# Editing a minibinder against amoebiasin-1

Our target was putative amoebiasin-1 from Entamoeba invadens.

Target sequence: MSLTEKNNGQTIQMTFGQKQKITLNGNPTTGYSWMVIESTGVTADIDYVQDPCEPGMCGVPGTYTITLTATQRGEGQIVLAYKRAWETKAPASKFSLKLSIL

Starting binder: GKSIMELLEDALREIRRKHPNTPLEHEIGYELNIIAVRAGNETYYFKANPKEGEIRLLMTFRER

Structure prediction before any mutation:
Amino acid sequence: MSLTEKNNGQTIQMTFGQKQKITLNGNPTTGYSWMVIESTGVTADIDYVQDPCEPGMCGVPGTYTITLTATQRGEGQIVLAYKRAWETKAPASKFSLKLSIL
Amino acid sequence: GKSIMELLEDALREIRRKHPNTPLEHEIGYELNIIAVRAGNETYYFKANPKEGEIRLLMTFRER
Repeated sequence: MSLTEKNNGQTIQMTFGQKQKITLNGNPTTGYSWMVIESTGVTADIDYVQDPCEPGMCGVPGTYTITLTATQRGEGQIVLAYKRAWETKAPASKFSLKLSIL
Repeated sequence: GKSIMELLEDALREIRRKHPNTPLEHEIGYELNIIAVRAGNETYYFKANPKEGEIRLLMTFRER
């Protein structure tokens, strides 16, 4: 059900109004976060959940769940970049999908 | 067209409606024309287009 890093660069078919989950790892305490840098035909809701651990003792990475909602029929795209907010330099990593929205 | 400050007000109005009792914080990335509005643990990122006088929601972010 959920896509992961191994689906990076793939073409995915969606129907109008469909939701599609993507699961990626990261640690926002480093100042980096998964950010949308391009979206066409979809909107993205991003939830970050740190891995379970003792309160105040967590320095480990957690899980970003990106939920895409298809909002426009046709060819679409989503490009996510793991970067510090407001940086315009090349990001640490990218995740992209090409979308065919029916 | 609208100024970036007018578009910020549009974004704030939209998010205030969703979170009427939550103080809002905001930030503008002028180089990227991105407006961020934070309500508690949720942040809304809009792409601003001053020439067309529009904002478009790019993403929401929630930390749990």

Every structure and binding effect here was predicted by computation, not measured.

## 1. M59->W

The thing to know about M59->W is that it weakened predicted binding relative to the template, our best design so far and at this point the starting binder. Binder M59, on strand 4, had nestled against target M35, V36 and I46. Tryptophan gave no reliable pose, perhaps because its rigid rings suited that greasy patch less than a flexible chain did.

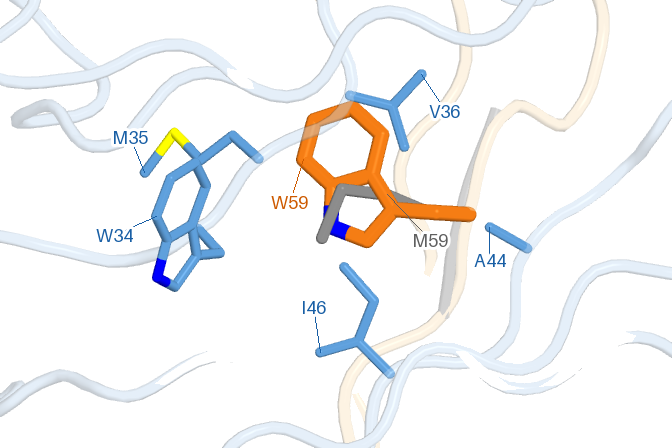
M59->W near target M35, V36 and I46, with the old side chain gray, the new one orange and target residues blue. Here and below, any dashes link polar atoms that lie close in one sampled model; some don't hold up in repeat predictions, and the text doesn't count them.

## 2. E31->H + M59->R

For E31->H + M59->R, predicted affinity fell far below the template's. Binder E31 had rested on target T88 from a loop, and the variant could not be placed with confidence. Putting a charge into M59's nonpolar surroundings was a plausible cost, though either edit could have been responsible.

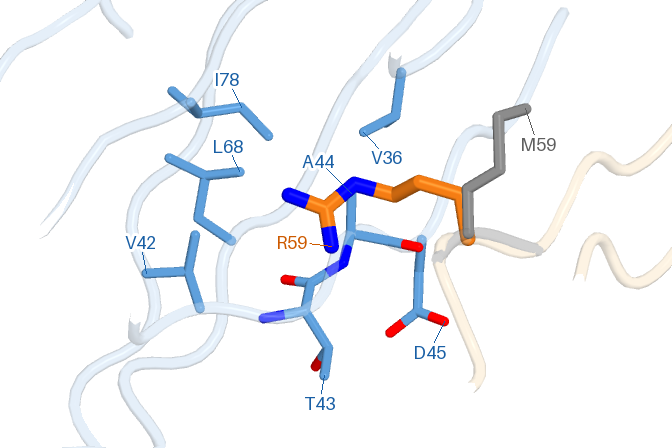
M59->R, laid onto the earlier pose, near target V36, A44 and D45.

## 3. L32->T + L58->W

For L32->T + L58->W, we expected much weaker binding than the template's. The binder's loop residue L32 had leaned on target W86 and T88, while L58 only grazed target V36, S39 and A44. The new pose was uncertain, so lost hydrophobic cover at 32 and crowding at 58 both remained possible.

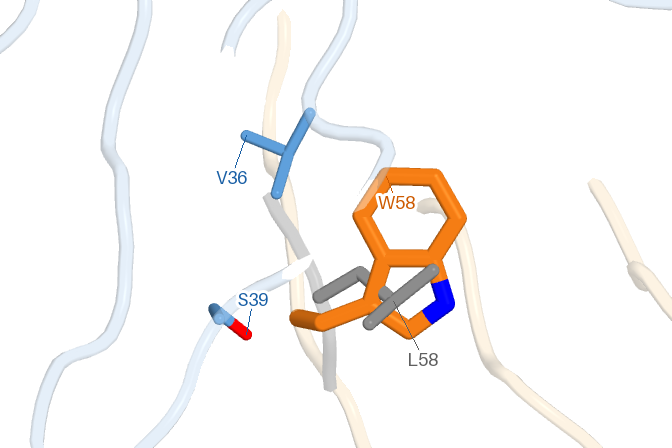
L58->W beside target V36 and S39.

## 4. L58->I + E63->D

Variant L58->I + E63->D behaved as a compromised binder in the prediction. Both edits looked mild: one moved the branch in a side chain at the interface's fringe, and the other shortened binder E63, which had lain against target Y48. With no dependable pose, the contacts could not explain the loss.

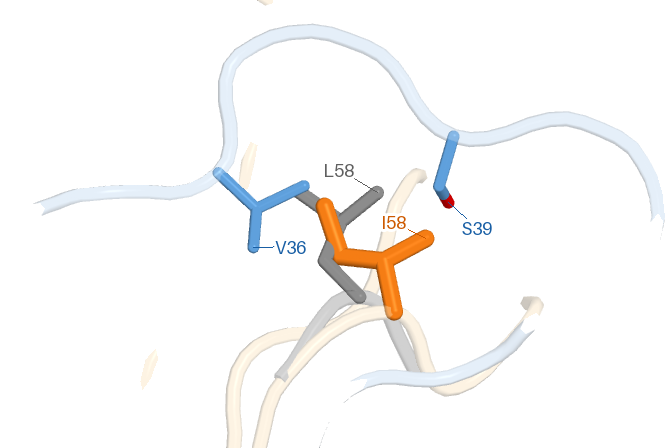
L58->I beside target V36 and S39.

## 5. E27->V

Against the target, E27->V made for a worse predicted binder. E27, on binder strand 1, had both touched target W86 and hydrogen-bonded to it. The variant's placement was unclear, but a valine side chain cannot make that bond, which may have mattered.

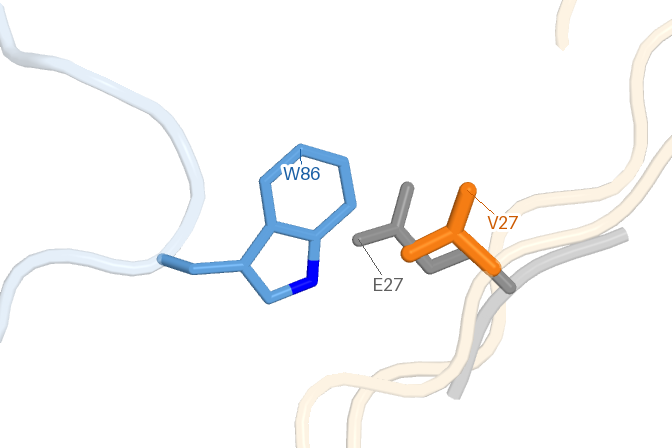
E27->V beside target W86.

## 6. M59->V

Taken on its own, M59->V appeared to disfavor predicted binding strongly, and no trustworthy pose emerged. Short, branched valine probably could not span target M35, V36 and I46. With both larger and smaller residues faring worse, methionine's reach and flexibility seemed to matter. We still had our original template.

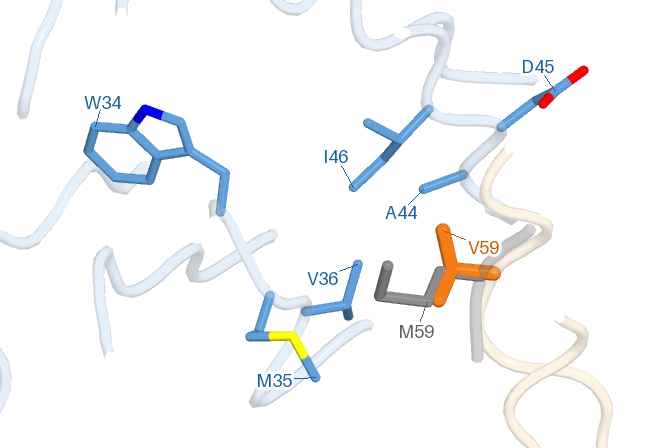
M59->V near target M35, V36 and I46.

## 7. E63->F + R64->H

The thing to know about E63->F + R64->H is that it strengthened the predicted interaction. Binder F63 kept the contact with target Y48, now offering an aromatic ring. At the binder's tip, H64 traded arginine's salt bridge to target D47 for a hydrogen bond and close packing, while still touching V49 and pairing with Y48's backbone. We could not divide the credit, and both edits entered the template.

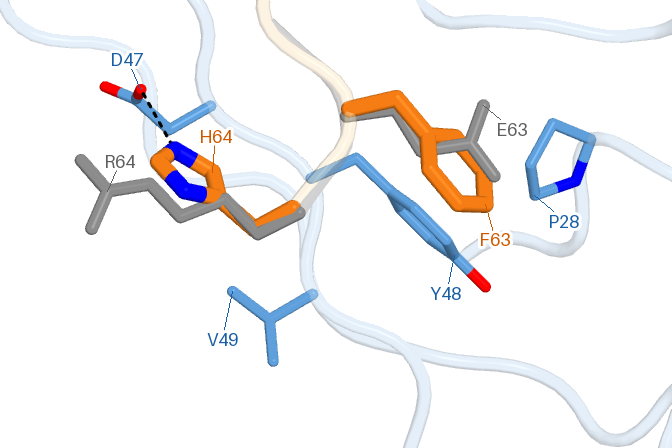
E63->F + R64->H near target D47, Y48 and V49.

## 8. E27->H + T60->A

For E27->H + T60->A, computed affinity dropped steeply from the new template's, and the pose became unreliable. Binder T60 had made backbone hydrogen bonds with target A44 and I46, plus a hydrogen bond to D45. Alanine lacks the hydroxyl and favors strands less, but histidine may also have upset binder position 27's bond to target W86.

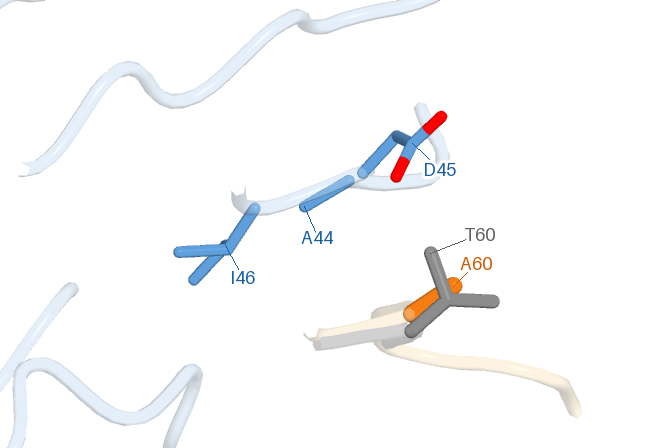
T60->A beside target A44, D45 and I46.

## 9. M59->W

For M59->W on the updated template, we expected weaker binding. This time we could see tryptophan touching target M35, V36, A44 and I46, and binder R56 and L58 gained hydrogen bonds to the target backbone. However, binder L32 let go of target W86 and T88, and binder Y45 left target M35. The bulky ring seemed to win local contacts at the expense of others.

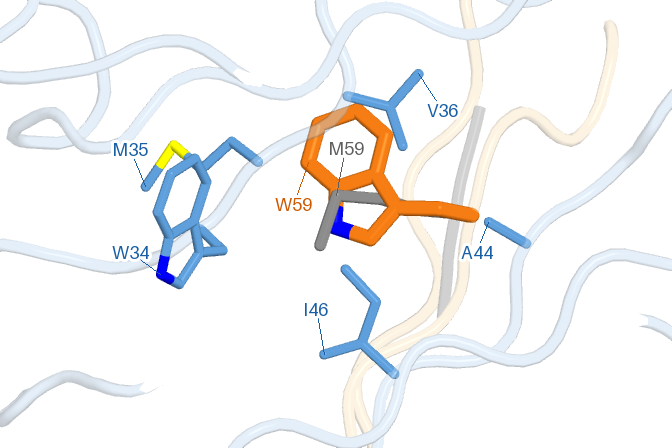
M59->W near target M35, V36, A44 and I46.

## 10. T60->I + H64->R

Variant T60->I + H64->R behaved as a badly compromised binder in the model, with no credible placement. Isoleucine suits a strand but has no hydroxyl to offer target D45, and arginine undid the histidine contact with target D47. Since earlier templates had tolerated R64, position 60 was the likelier problem, though it was not tested alone.

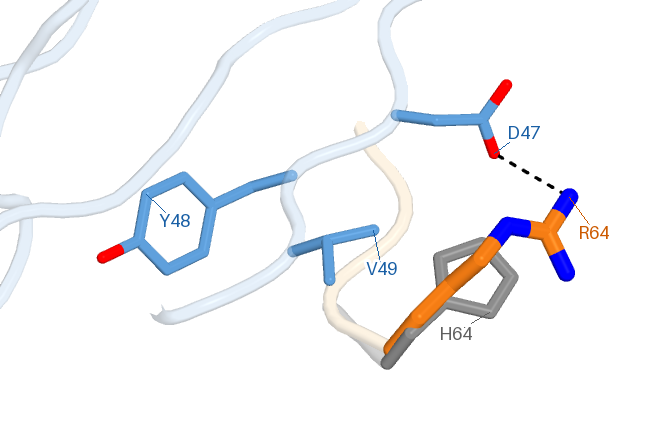
H64->R beside target D47, Y48 and V49.

## 11. R62->D + F63->L

Against the target, R62->D + F63->L made for a far worse predicted binder. Binder R62 had formed a salt bridge with target D47 and backbone bonds with I46 and Y48. Aspartate would bring like charges together, while leucine removed the ring beside target Y48. Either could account for the loss of a clear pose.

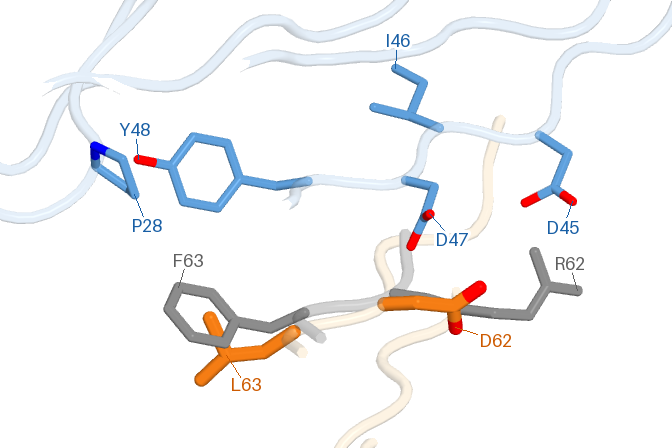
R62->D + F63->L near target D45, D47 and Y48.

## 12. F61->M + F63->W

Taken together, F61->M + F63->W appeared to favor predicted binding. Binder M61 kept phenylalanine's contacts with target I46 and Y64 but gave up Y48. The broader W63 covered target P28, Y48 and Y64, and binder H64 now also leaned on Y48. A flexible residue at 61 may have made room for the larger ring. The pair became our template.

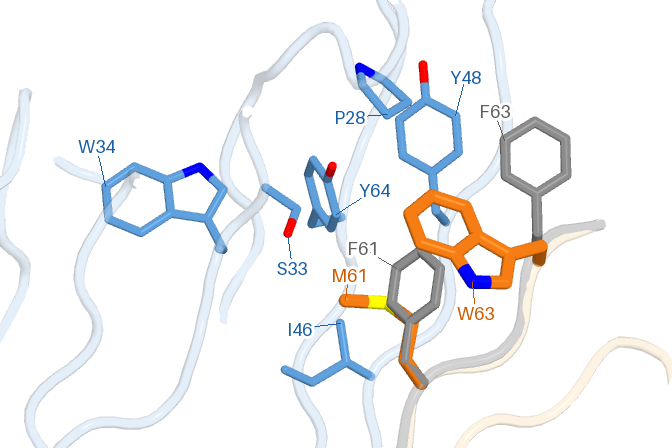
F61->M + F63->W near target P28, I46, Y48 and Y64.

## 13. R62->Y + W63->Y

The thing to know about R62->Y + W63->Y is that it weakened the modelled interaction. Binder Y62 kept the backbone bonds and lay against target D45 and D47, but the salt bridge was gone. Y63 held target P28 and Y48 without reaching Y64, and binder H64 lost its packing against Y48. This design alone could not separate those effects.

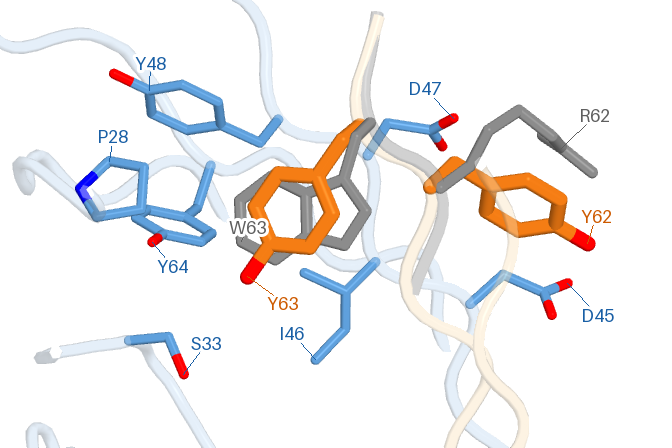
R62->Y + W63->Y near target P28, D45, D47 and Y48.

## 14. E27->F + W63->S

For E27->F + W63->S, predicted affinity fell sharply, and the pose was left in doubt. Phenylalanine could not reproduce binder E27's hydrogen bond to target W86, and little serine could hardly cover target P28, Y48 and Y64. Both sites may have suffered.

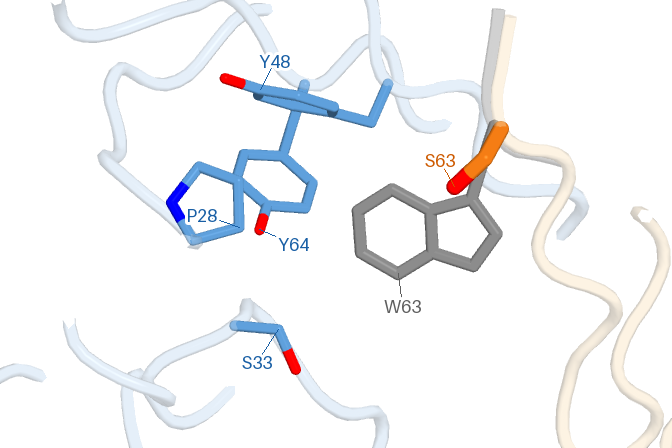
W63->S near target P28, Y48 and Y64.

## 15. W63->Y

For W63->Y alone, we expected stronger binding than the template's, and we carried it forward. Binder Y63 touched target P28 and Y48 but not Y64, and binder H64 stopped packing against Y48, so the contacts did not explain the gain. The comparison did clarify design 13, which differed only by R62->Y. That edit had been the liability, probably because it removed the salt bridge.

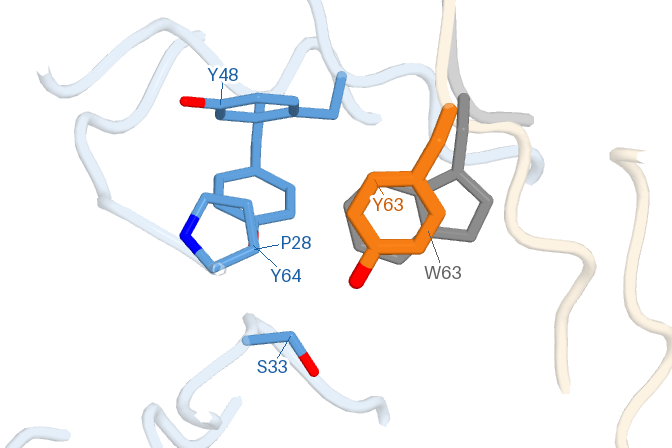
W63->Y near target P28, Y48 and Y64.

## 16. A36->Q + M61->S

Variant A36->Q + M61->S was modelled as a severely compromised binder, with no convincing pose. A36, on binder strand 2, had sat against target W86, where glutamine might not fit. Serine at 61 would withdraw nonpolar cover from target I46 and Y64. We could not tell which mattered more.

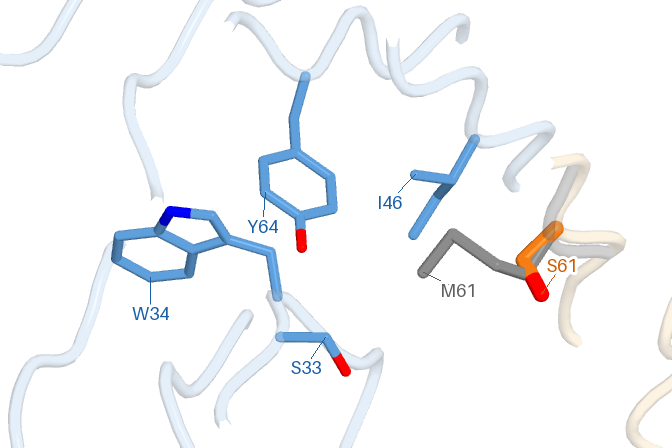
M61->S near target I46 and Y64.

## 17. L57->D

Against the target, L57->D made for a much poorer predicted binder. Binder L57 had only brushed target T43, and aspartate made no lasting contact. Yet binder Y45 lost its contact with target W86, and R56 and T60 lost hydrogen bonds to target S39 and D45. The leucine may have supported the binder's own fold, holding strand 4 in place.

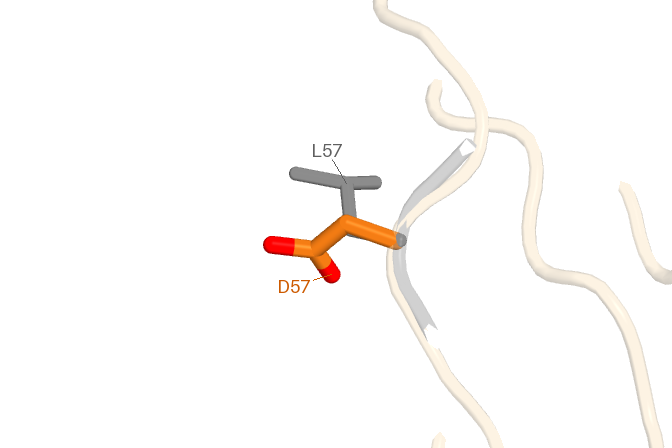
L57->D, with no target residue close enough to be drawn.

## 18. I34->Q + Y63->H

Taken together, I34->Q + Y63->H appeared to disfavor predicted binding. Q34, on binder strand 2, still touched target W86, though with a more polar side chain. Binder H63 kept target Y48 but lost P28, and binder T60's hydrogen bond to target D45 disappeared. Reduced nonpolar cover at either site may have contributed.

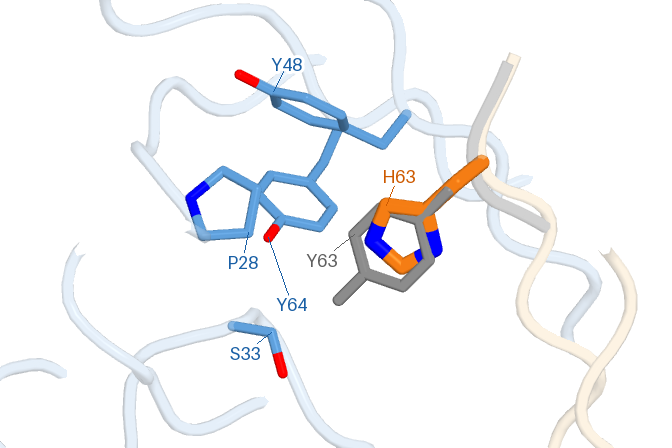
Y63->H near target P28 and Y48.

## What the predictions favored

Design 15 was the best overall, carrying F61->M + E63->Y + R64->H. Its interface was modelled with confidence, and its predicted binding was far better than the starting binder's.

Final binder: GKSIMELLEDALREIRRKHPNTPLEHEIGYELNIIAVRAGNETYYFKANPKEGEIRLLMTMRYH

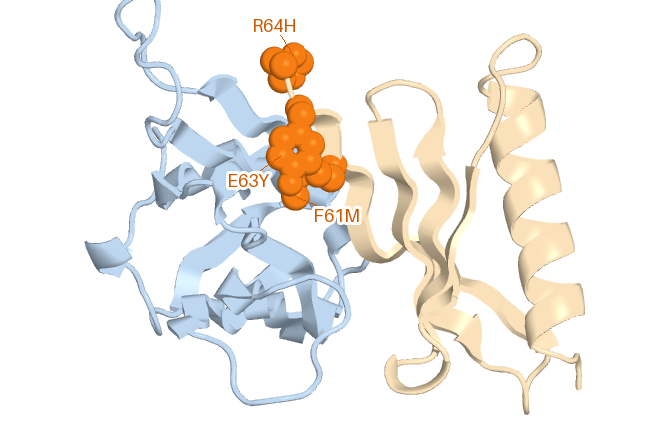
The final complex, with the target pale blue, the binder pale orange and side chains that differ from the start as orange spheres.

The predictions favored a binder strand that paired with the backbone of target A44, I46 and Y48. Along it, the preferred side chains were flexible and nonpolar at 59 and 61: M59 against target M35, V36, A44 and I46, and M61 against I46 and Y64. Binder T60 and R62 answered the target's acidic D45 and D47 with a hydroxyl and a positive charge. An aromatic at 63, tyrosine above tryptophan, covered target P28 and Y48, with binder H64 alongside D47 and V49. The support for T60, M61 and H64 came only from paired edits.

Target W86 formed a second anchor, surrounded by binder L32, I34, A36 and Y45 and hydrogen-bonded by E27. The clearest things to avoid were tryptophan or valine at 59, valine at 27, tyrosine in place of R62, and aspartate at 57, a position that mattered despite hardly meeting the target.